# Mutating a minibinder against a histidine phosphatase family protein

The target is a histidine phosphatase family protein from Actinomycetes.

Target sequence: MRLVLLRHGETDLNTRNRFQSQADTPLNAEGRRQARAAAERLTPGRWAAVHASPLVRAVETARPAAERLGLPLSTLDGLRERHLGTVDGLDRTRYAAEDPEAMRRLLTDPDYGPPGGETGAQAHRRFLAALRGLVAADHDGPVLVVTHGGVLNLLRGGLPGGAHGAMVGNCRAVGLDAVLSPDGELQIEGWRWDVAPHECEDGPVAASSPTPNERTPA

Starting binder sequence: MILEKDNFKVEAKDGKIYVKLGDDFEEEFDMDPELAENILSVFFDFDPSEEDIKAARKFIKAVKGEN

Co-folded model of the target and the binder:
């Protein structure tokens, strides 16, 4: 089954120097343009379902695609960004100055979770569980899944071949060909990293896209 | 290789990754591409711009392709 994991469109979060994982920030004007442009390239009748994180930036990104495709938009909590708990909303510089050990652990320790938040490992496991649920539904075509950069970046270590080097751009996608193993675990058979979502409509997902905007050095 | 944005700086040099955030956070880490990606993900707040992604890709390439 094909999953097309779309990172939400641009928001104003980047200019605030704050942890904003669960902050319910909407798309900015450019993000709305990106979402419409990505949706316009999708082929009606080619897609089986549209799912999104319940965070407003993901829902707003998914809505033009769902409308274009004539599909209902449903939300899945498992598609949320990594929860940072009490760290969410804090100024990053002040946080690092006040608790440099916690900051170091946030950067380096997949088993560290801020108070009230998730470890990196926890966020990864729940994201994979959401994807397993979608694969188990056995849709008859690609499924659009609108989610967040953080949980997409956590996939990097689990991909066949292991090598990739780029974060996923706004309204750019990770294409996966995935199945369930006999024990119900998610098995990724092929992938593309940082592509336009319409590029995943046809053909097998083999390797990182070699397009002029290729972003995965070995 | 150096990446700077606002009060954040990361440098790959001499087999280490050096991270500075403001005046009071300075740390060094092993030269590990996966660790470098996680560091950049945290400092770009899960919502990197296109310019941020280009800069991050250059930095990761330097960490991986140190010849």
């Amino acid at each position: 089954m094909r999953l097309v994991l779309l990172r939400h469109g641009e928001t104003d979060l980047n200019t605030r120097n704050r942890f904003q994982s669960q902050a319910d920030t909407p798309l900015n004007a450019e993000g709305r343009r990106q979402a419409r442009a990505a949706a316009e390239r999708l082929t009606p009748g080619r897609w089986a379902a549209v799912h999104a994180s319940p965070l407003v930036r993901a829902v707003e990104t998914a809505r033009p695609a769902a409308e274009r495709l004539g599909l209902p938009l449903s939300t899945l909590d498992g598609l949320r960004e990594r929860h940072l708990g009490t760290v969410d909303g804090l100024d990053r510089t002040r946080y690092a100055a006040e608790d440099p050990e916690a900051m170091r652990r946030l950067l380096t320790d997949p088993d560290y979770g801020p108070p009230g938040g998730e470890t990196g490992a926890q966020a990864h496991r729940r994201f994979l569980a959401a994807l397993r649920g979608l694969v188990a539904a056995d849709h008859d075509g690609p499924v659009l899944v609108v989610t967040h950069g953080g949980v997409l970046n956590l996939l990097r270590g689990g991909l066949p071949g292991g090598a990739h080097g780029a974060m996923v751009g706004n309204c750019r996608a990770v294409g996966l060909d995935a199945v369930l193993s006999p024990d119900g675990e998610l098995q990724i058979e092929g992938w593309r990293w940082d592509v336009a979502p319409h590029e995943c409509e046809d053909g097998p997902v083999a390797a990182s896209s070699p397009t002029p905007n290729e972003r995965t050095p070995a | 290789m150096i990446l700077e944005k606002d009060n954040f700086k990361v440098e790959a040099k001499d087999g280490k990754i050096y991270v500075k955030l403001g005046d009071d956070f300075e740390e060094e880490f092993d030269m590990d591409p996966e660790l470098a990606e996680n560091i950049l993900s945290v400092f770009f707040d899960f919502d990197p711009s296109e310019e941020d992604i280009k800069a991050a890709r250059k930095f990761i390439k330097a960490v991986k392709g140190e010849n």

Every structure and outcome here comes from prediction rather than measurement.

## F25M and D47T

Does the binder gain or lose affinity with F25M and D47T? It is predicted to lose a great deal. In the starting design, binder Phe25 lies against the target's Ala96, Pro100, Met103 and Leu107, while Asp47 forms a salt bridge with target Arg7 and a hydrogen bond with Thr11. The variant cannot be placed reliably, and either mutation could be responsible.

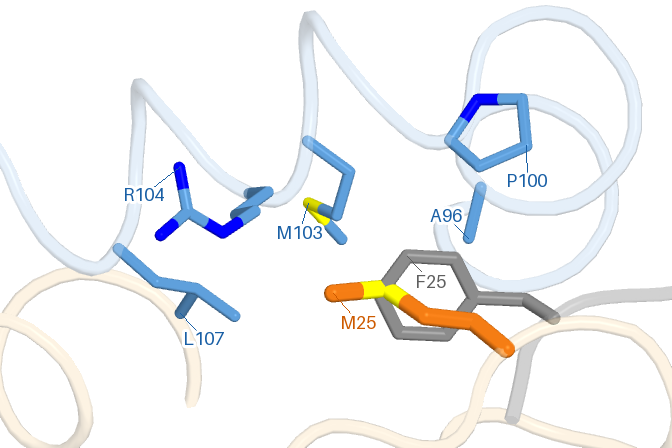
F25M near target Ala96, Pro100, Met103 and Leu107, with the old side chain gray, the new one orange and target residues blue. Here and below, any dashes link polar atoms that lie close in one sampled model; the text counts only contacts that most of the models share.

## F25Y and D47I

Would F25Y with D47I hurt the binder's grip? Yes, predicted binding weakens. Binder Tyr25 keeps most of phenylalanine's contacts but loses target Leu107. Ile47, unable to form a salt bridge, trades target Arg7 and Thr11 for Glu10, Thr15 and a backbone hydrogen bond with Asn14. The whole binder shifts, so the cost cannot be assigned to one mutation.

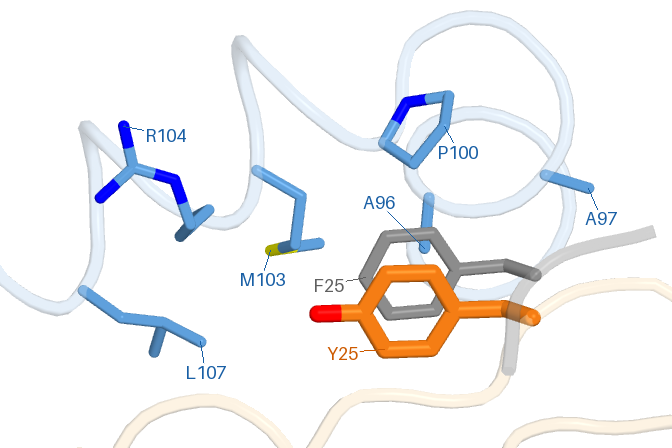
F25Y near target Ala96, Pro100, Met103 and Leu107.

## D45E

Would D45E make the binder better? Probably not; the prediction is worse. Binder Asp45, in a loop, touches target Phe19 and hydrogen-bonds to the Gln20 backbone. The longer glutamate gives these up for a salt bridge with target Arg92, which suggests that a close fit here outweighs a new charge pair.

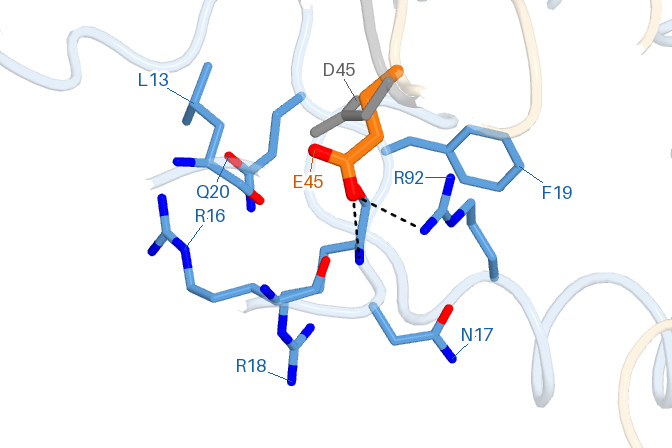
D45E near target Phe19, Gln20 and Arg92.

## I53A

Should I53A be kept or cut, or does it make no difference? Cut it; predicted binding worsens. From the binder's second helix, Ile53 rests against target Met167 and Gly169. Alanine only grazes target Ala166, probably lacking the bulk to cover this nonpolar patch.

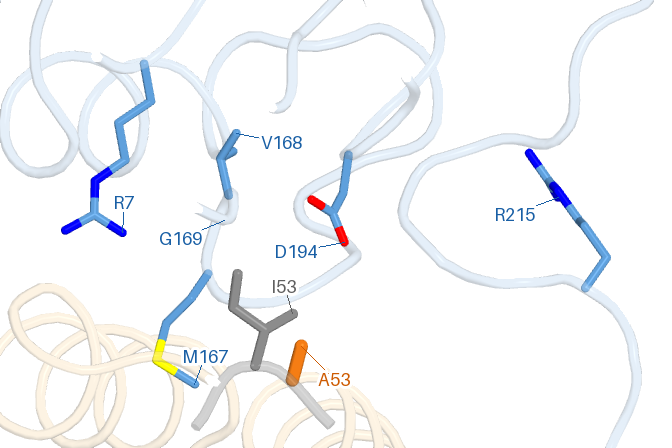
I53A near target Met167, Val168 and Gly169.

## E27I

Does binding drop with E27I? Yes, it is predicted to drop. On the binder's fourth strand, Glu27 both lies against target Arg104 and pairs with its charge. Isoleucine preserves the contact without the salt bridge, so the charge appears to matter.

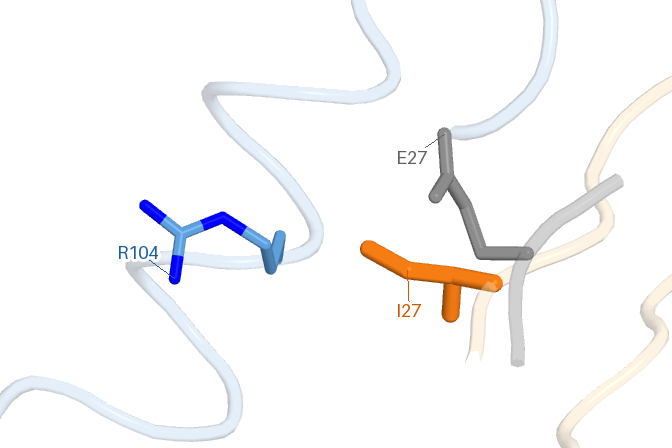
E27I beside target Arg104.

## P48K

Does the P48K variant gain or lose affinity? It loses predicted affinity. The binder's loop residue Pro48 nestles against target Arg7 and Met167, and its backbone hydrogen-bonds to Arg7. Lysine merely brushes target Arg7 and Asn170. Proline's rigid ring may hold the loop in the shape those contacts require.

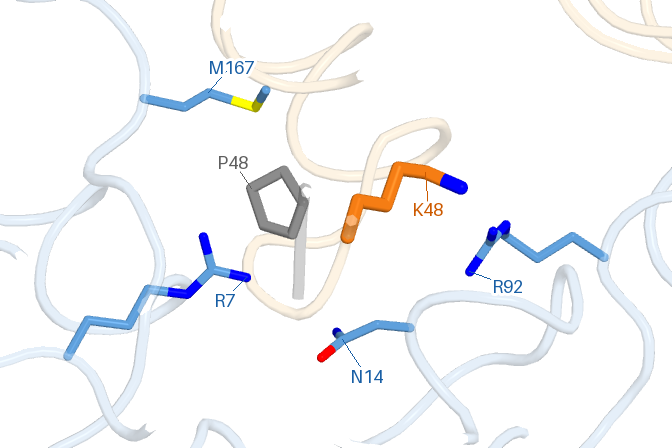
P48K near target Arg7 and Met167.

## E37M

Would E37M hurt the binder's grip? No, it is predicted to improve it. Glu37, in the binder's first helix, forms a salt bridge with target Arg156. Methionine instead settles against target Gly165 and Met167, and binder Ala56 also gains contact with Met167. Covering this nonpolar surface seems worth more than the charge pair. The E37M variant becomes the current lead.

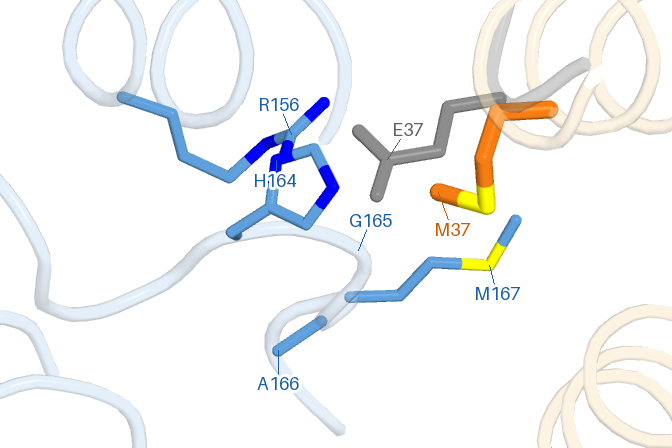
E37M near target Arg156, Gly165 and Met167.

## F29T and N38F

Would F29T with N38F make the binder better? Probably not; the prediction is far worse. In the current lead, binder Phe29 leans on target Arg104 and Thr108, while Asn38 skims target Leu107, Thr108 and Pro110. No dependable binding arrangement emerges for the variant. Removing one ring may cost contact and adding another may cause crowding, but the effects cannot be separated.

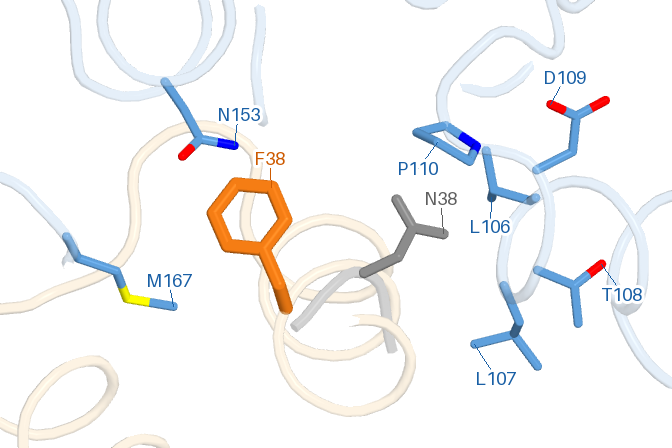
N38F near target Leu107, Thr108 and Pro110, with the variant laid onto the earlier design's pose.

## D24G

What is the call on D24G: keep, cut or indifferent? Cut; modelled binding worsens. Binder Asp24 sits in a loop against target Ala97, whereas glycine makes only faint contact with target Ala96, Ala97 and Pro100. Losing the side chain, loosening the loop, or both could explain the decline.

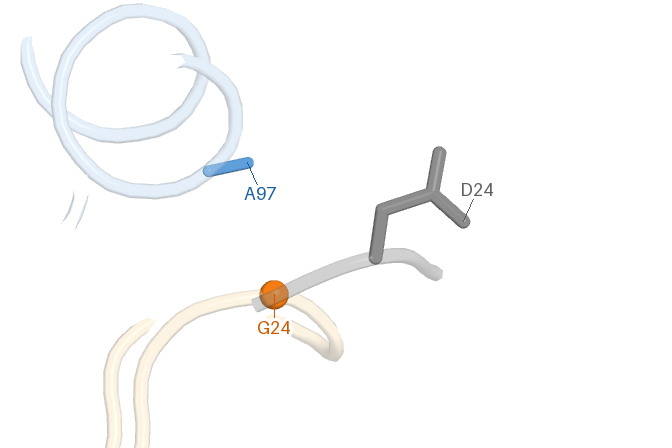
D24G beside target Ala97.

## E50R

Does binding drop with E50R? No, it is predicted to hold about steady. Glu50, in the binder's second helix, hardly reaches target Gln34 and Asn170. Arginine adds a hydrogen bond to the Asn170 backbone, while binder Met37 loses contact with target Gly165. These changes may offset each other, and the current lead stays.

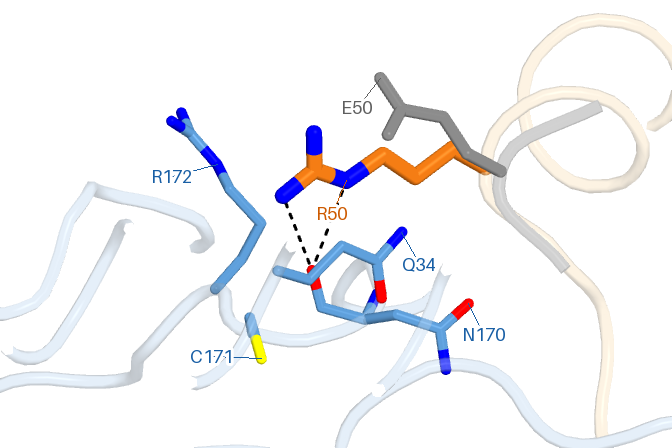
E50R near target Gln34 and Asn170.

## G22N and F44R

Do G22N and F44R together gain or lose affinity? The predicted loss is large. Binder Gly22 only grazes target Thr93, and Phe44 only grazes target Asn14, yet the variant has no trustworthy modelled position. The contacts do not explain this. Either the loop glycine or the helix phenylalanine might support the binder's own fold.

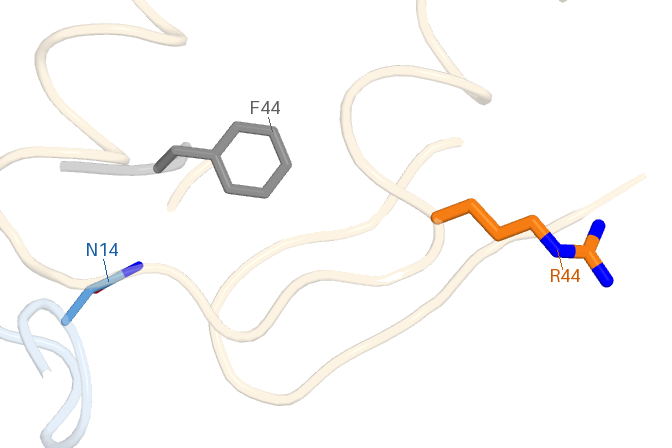
F44R near target Asn14, with the variant laid onto the earlier design's pose.

## L21G

Would L21G hurt the binder's grip? Yes, predicted binding weakens sharply. From the binder's third strand, Leu21 fits against target Arg92, Thr93, Ala96 and Met103. Glycine holds no consistent contact and may also destabilize the strand. Binder Phe8 picks up target Thr93 and Ala96, and Asp6 pairs with target Arg92, apparently without making up the loss.

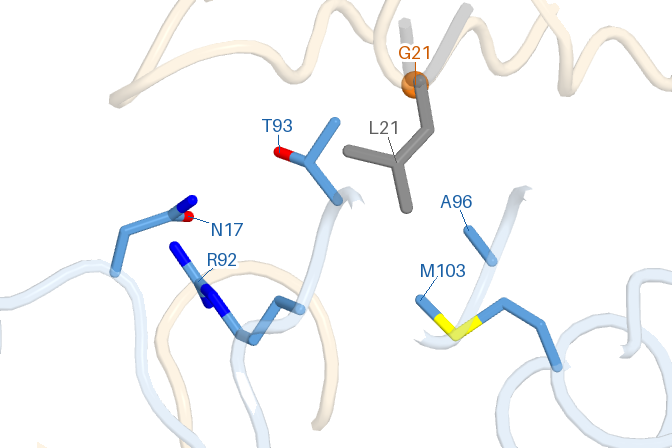
L21G near target Arg92, Thr93, Ala96 and Met103.

## D45N

Would D45N make the binder better? Probably, yes; predicted binding improves. In the current lead, binder Asp45 touches target Asn14, Phe19 and Gln20 and hydrogen-bonds to the Gln20 backbone. Asparagine retains that bond and the Asn14 contact, and adds a bond to the target's Arg18 backbone. Unlike glutamate, it keeps aspartate's length, and its amide can donate hydrogen bonds, which plausibly suits this stretch of backbone. D45N joins E37M in the current lead.

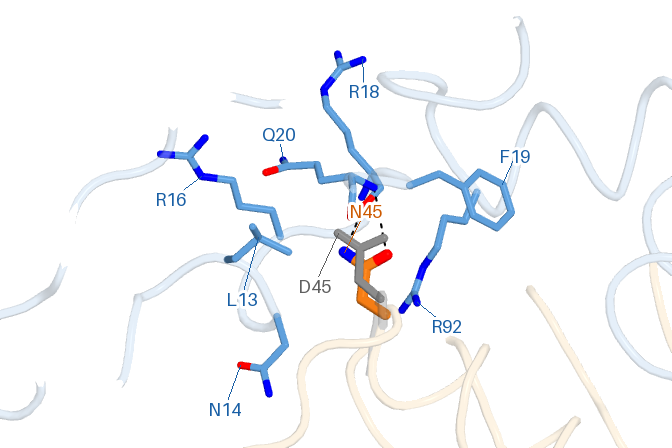
D45N near target Asn14, Arg18, Phe19 and Gln20.

## F8W

Is F8W one to keep, cut or shrug at? Shrug; predicted binding is essentially flat. On the binder's second strand, Phe8 contacts target Arg92 and Met103, but the larger tryptophan only brushes Arg92. Binder Phe43 gains contact with target Met103 and Leu107, perhaps compensating. The mutation is not carried forward.

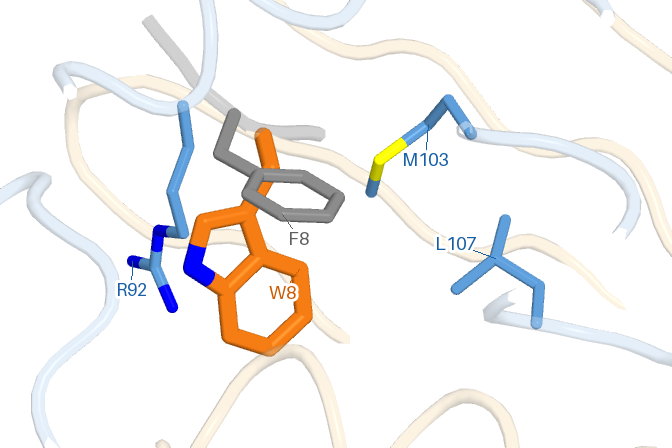
F8W near target Arg92, Met103 and Leu107.

## K5M and F43Y

Does binding drop with K5M and F43Y? No, it holds roughly steady in the prediction. Binder Lys5 scarcely meets target Asn14, while methionine lies against target Arg16. Tyr43 preserves Phe43's hydrogen bond to target Arg92, which uses the binder's backbone and so needs no particular ring. Binder Asn45 loses its contact with target Asn14. Neither mutation is adopted.

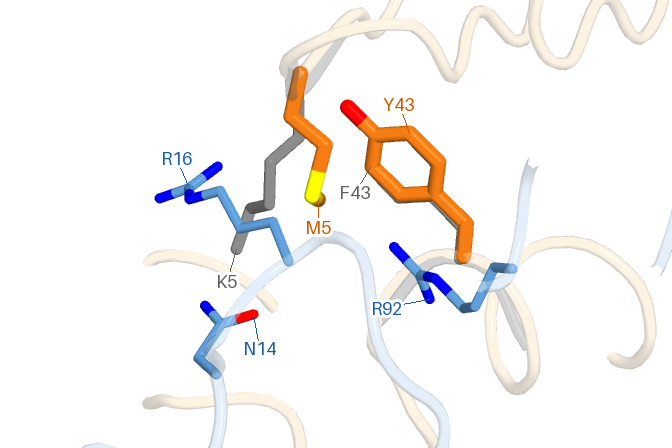
K5M and F43Y near target Asn14, Arg16 and Arg92.

## P48H

Does the P48H variant gain or lose affinity? It is predicted to lose heavily. Histidine gives up binder Pro48's backbone bond to target Arg7 and its contact with Met167, only skimming target Glu10 and Asn170. Binder Phe8 and Leu21 lose contacts too, so despite gains elsewhere, the disturbance seems to spread beyond the loop.

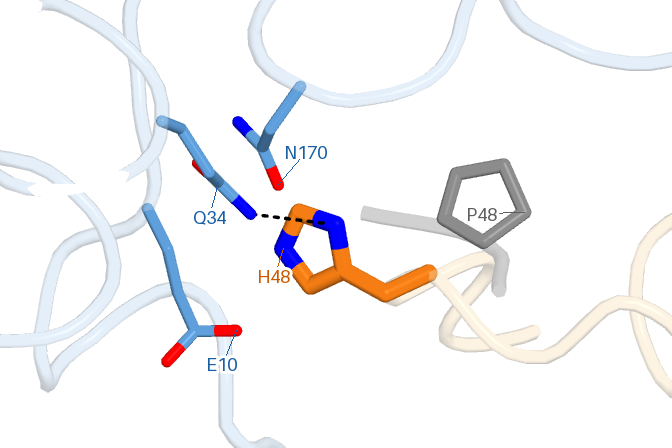
P48H near target Glu10, Gln34 and Asn170, with the old binder laid onto the new pose.

## P48E

Would P48E hurt the binder's grip? Yes, modelled binding is much weaker. Glutamate finds a salt bridge with target Arg16, but proline's contacts with target Arg7 and Met167 vanish. The binder shifts, and its Phe8 and Leu21 leave target Met103. Positive, aromatic and negative replacements all fare worse here, consistent with the loop needing proline's shape.

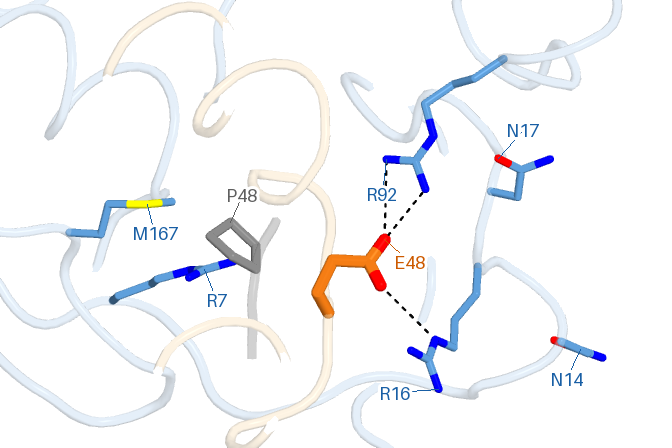
P48E near target Arg7, Arg16 and Met167.

## L21I and E50D

Would L21I with E50D make the binder better? Probably, yes; the prediction improves. Binder Ile21 keeps leucine's contacts with target Ala96 and Met103 but drops Arg92 and Thr93. Unlike glycine, it remains bulky and nonpolar, and its branched shape suits a strand. Binder Asp50 hydrogen-bonds to the backbone of target Asn170, which Glu50 hardly reaches. Arg50 bonds there too without a net gain, so that bond alone may not explain the result. Both mutations enter the current lead, with neither individually credited.

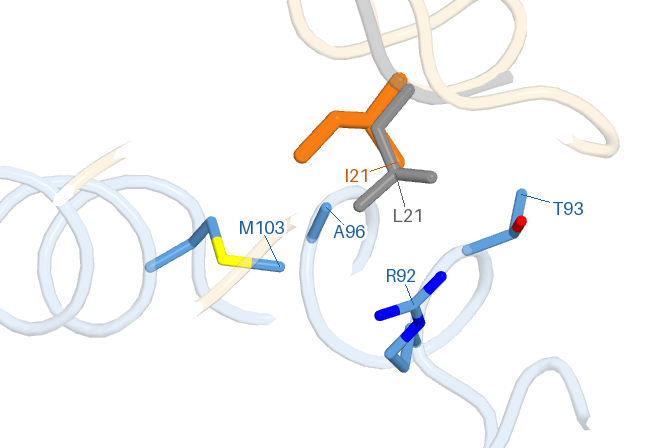
L21I near target Arg92, Thr93, Ala96 and Met103.

## What this target wants from a binder

The best design carries L21I, E37M, D45N and E50D. It is predicted to bind far better than the starting design, with a confidently modelled interface.

Final binder sequence: MILEKDNFKVEAKDGKIYVKIGDDFEEEFDMDPELAMNILSVFFNFDPSDEDIKAARKFIKAVKGEN

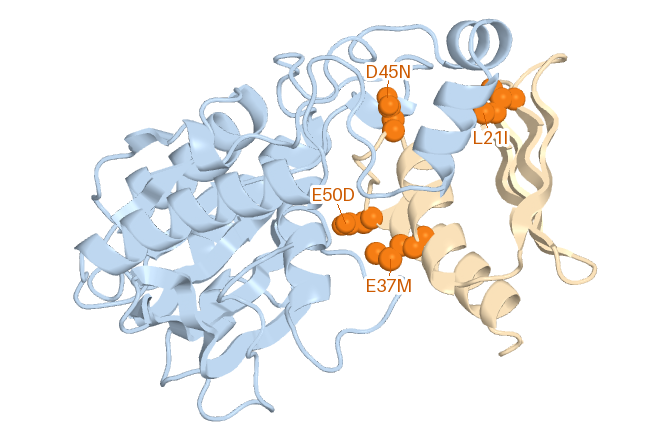
The final complex, with the target pale blue, the binder pale orange and side chains that differ from the start as orange spheres.

The predictions favor nonpolar cover for two target surfaces. The helical face bearing Ala96, Pro100, Met103 and Leu107 takes binder Ile21 and Phe25, with Phe29 alongside at target Arg104 and Thr108. The loop around target Met167 takes binder Met37, Ile53 and Ala56.

Among polar contacts, they favor binder Glu27 opposite target Arg104 and a short amide at position 45 facing the target's backbone around Arg18. Binder Pro48 is preferred beside target Arg7. The design also retains Asp47 against that arginine and has Asp50 at target Asn170, although neither aspartate is tested alone.

The predictions argue against stripping side chains from binder positions 21, 24 or 53, lengthening position 45, or replacing Pro48. They also warn against giving up a close fit for a salt bridge: Glu45 and Glu48 each gain one while predicted binding falls, and Met37 surrenders one while it rises.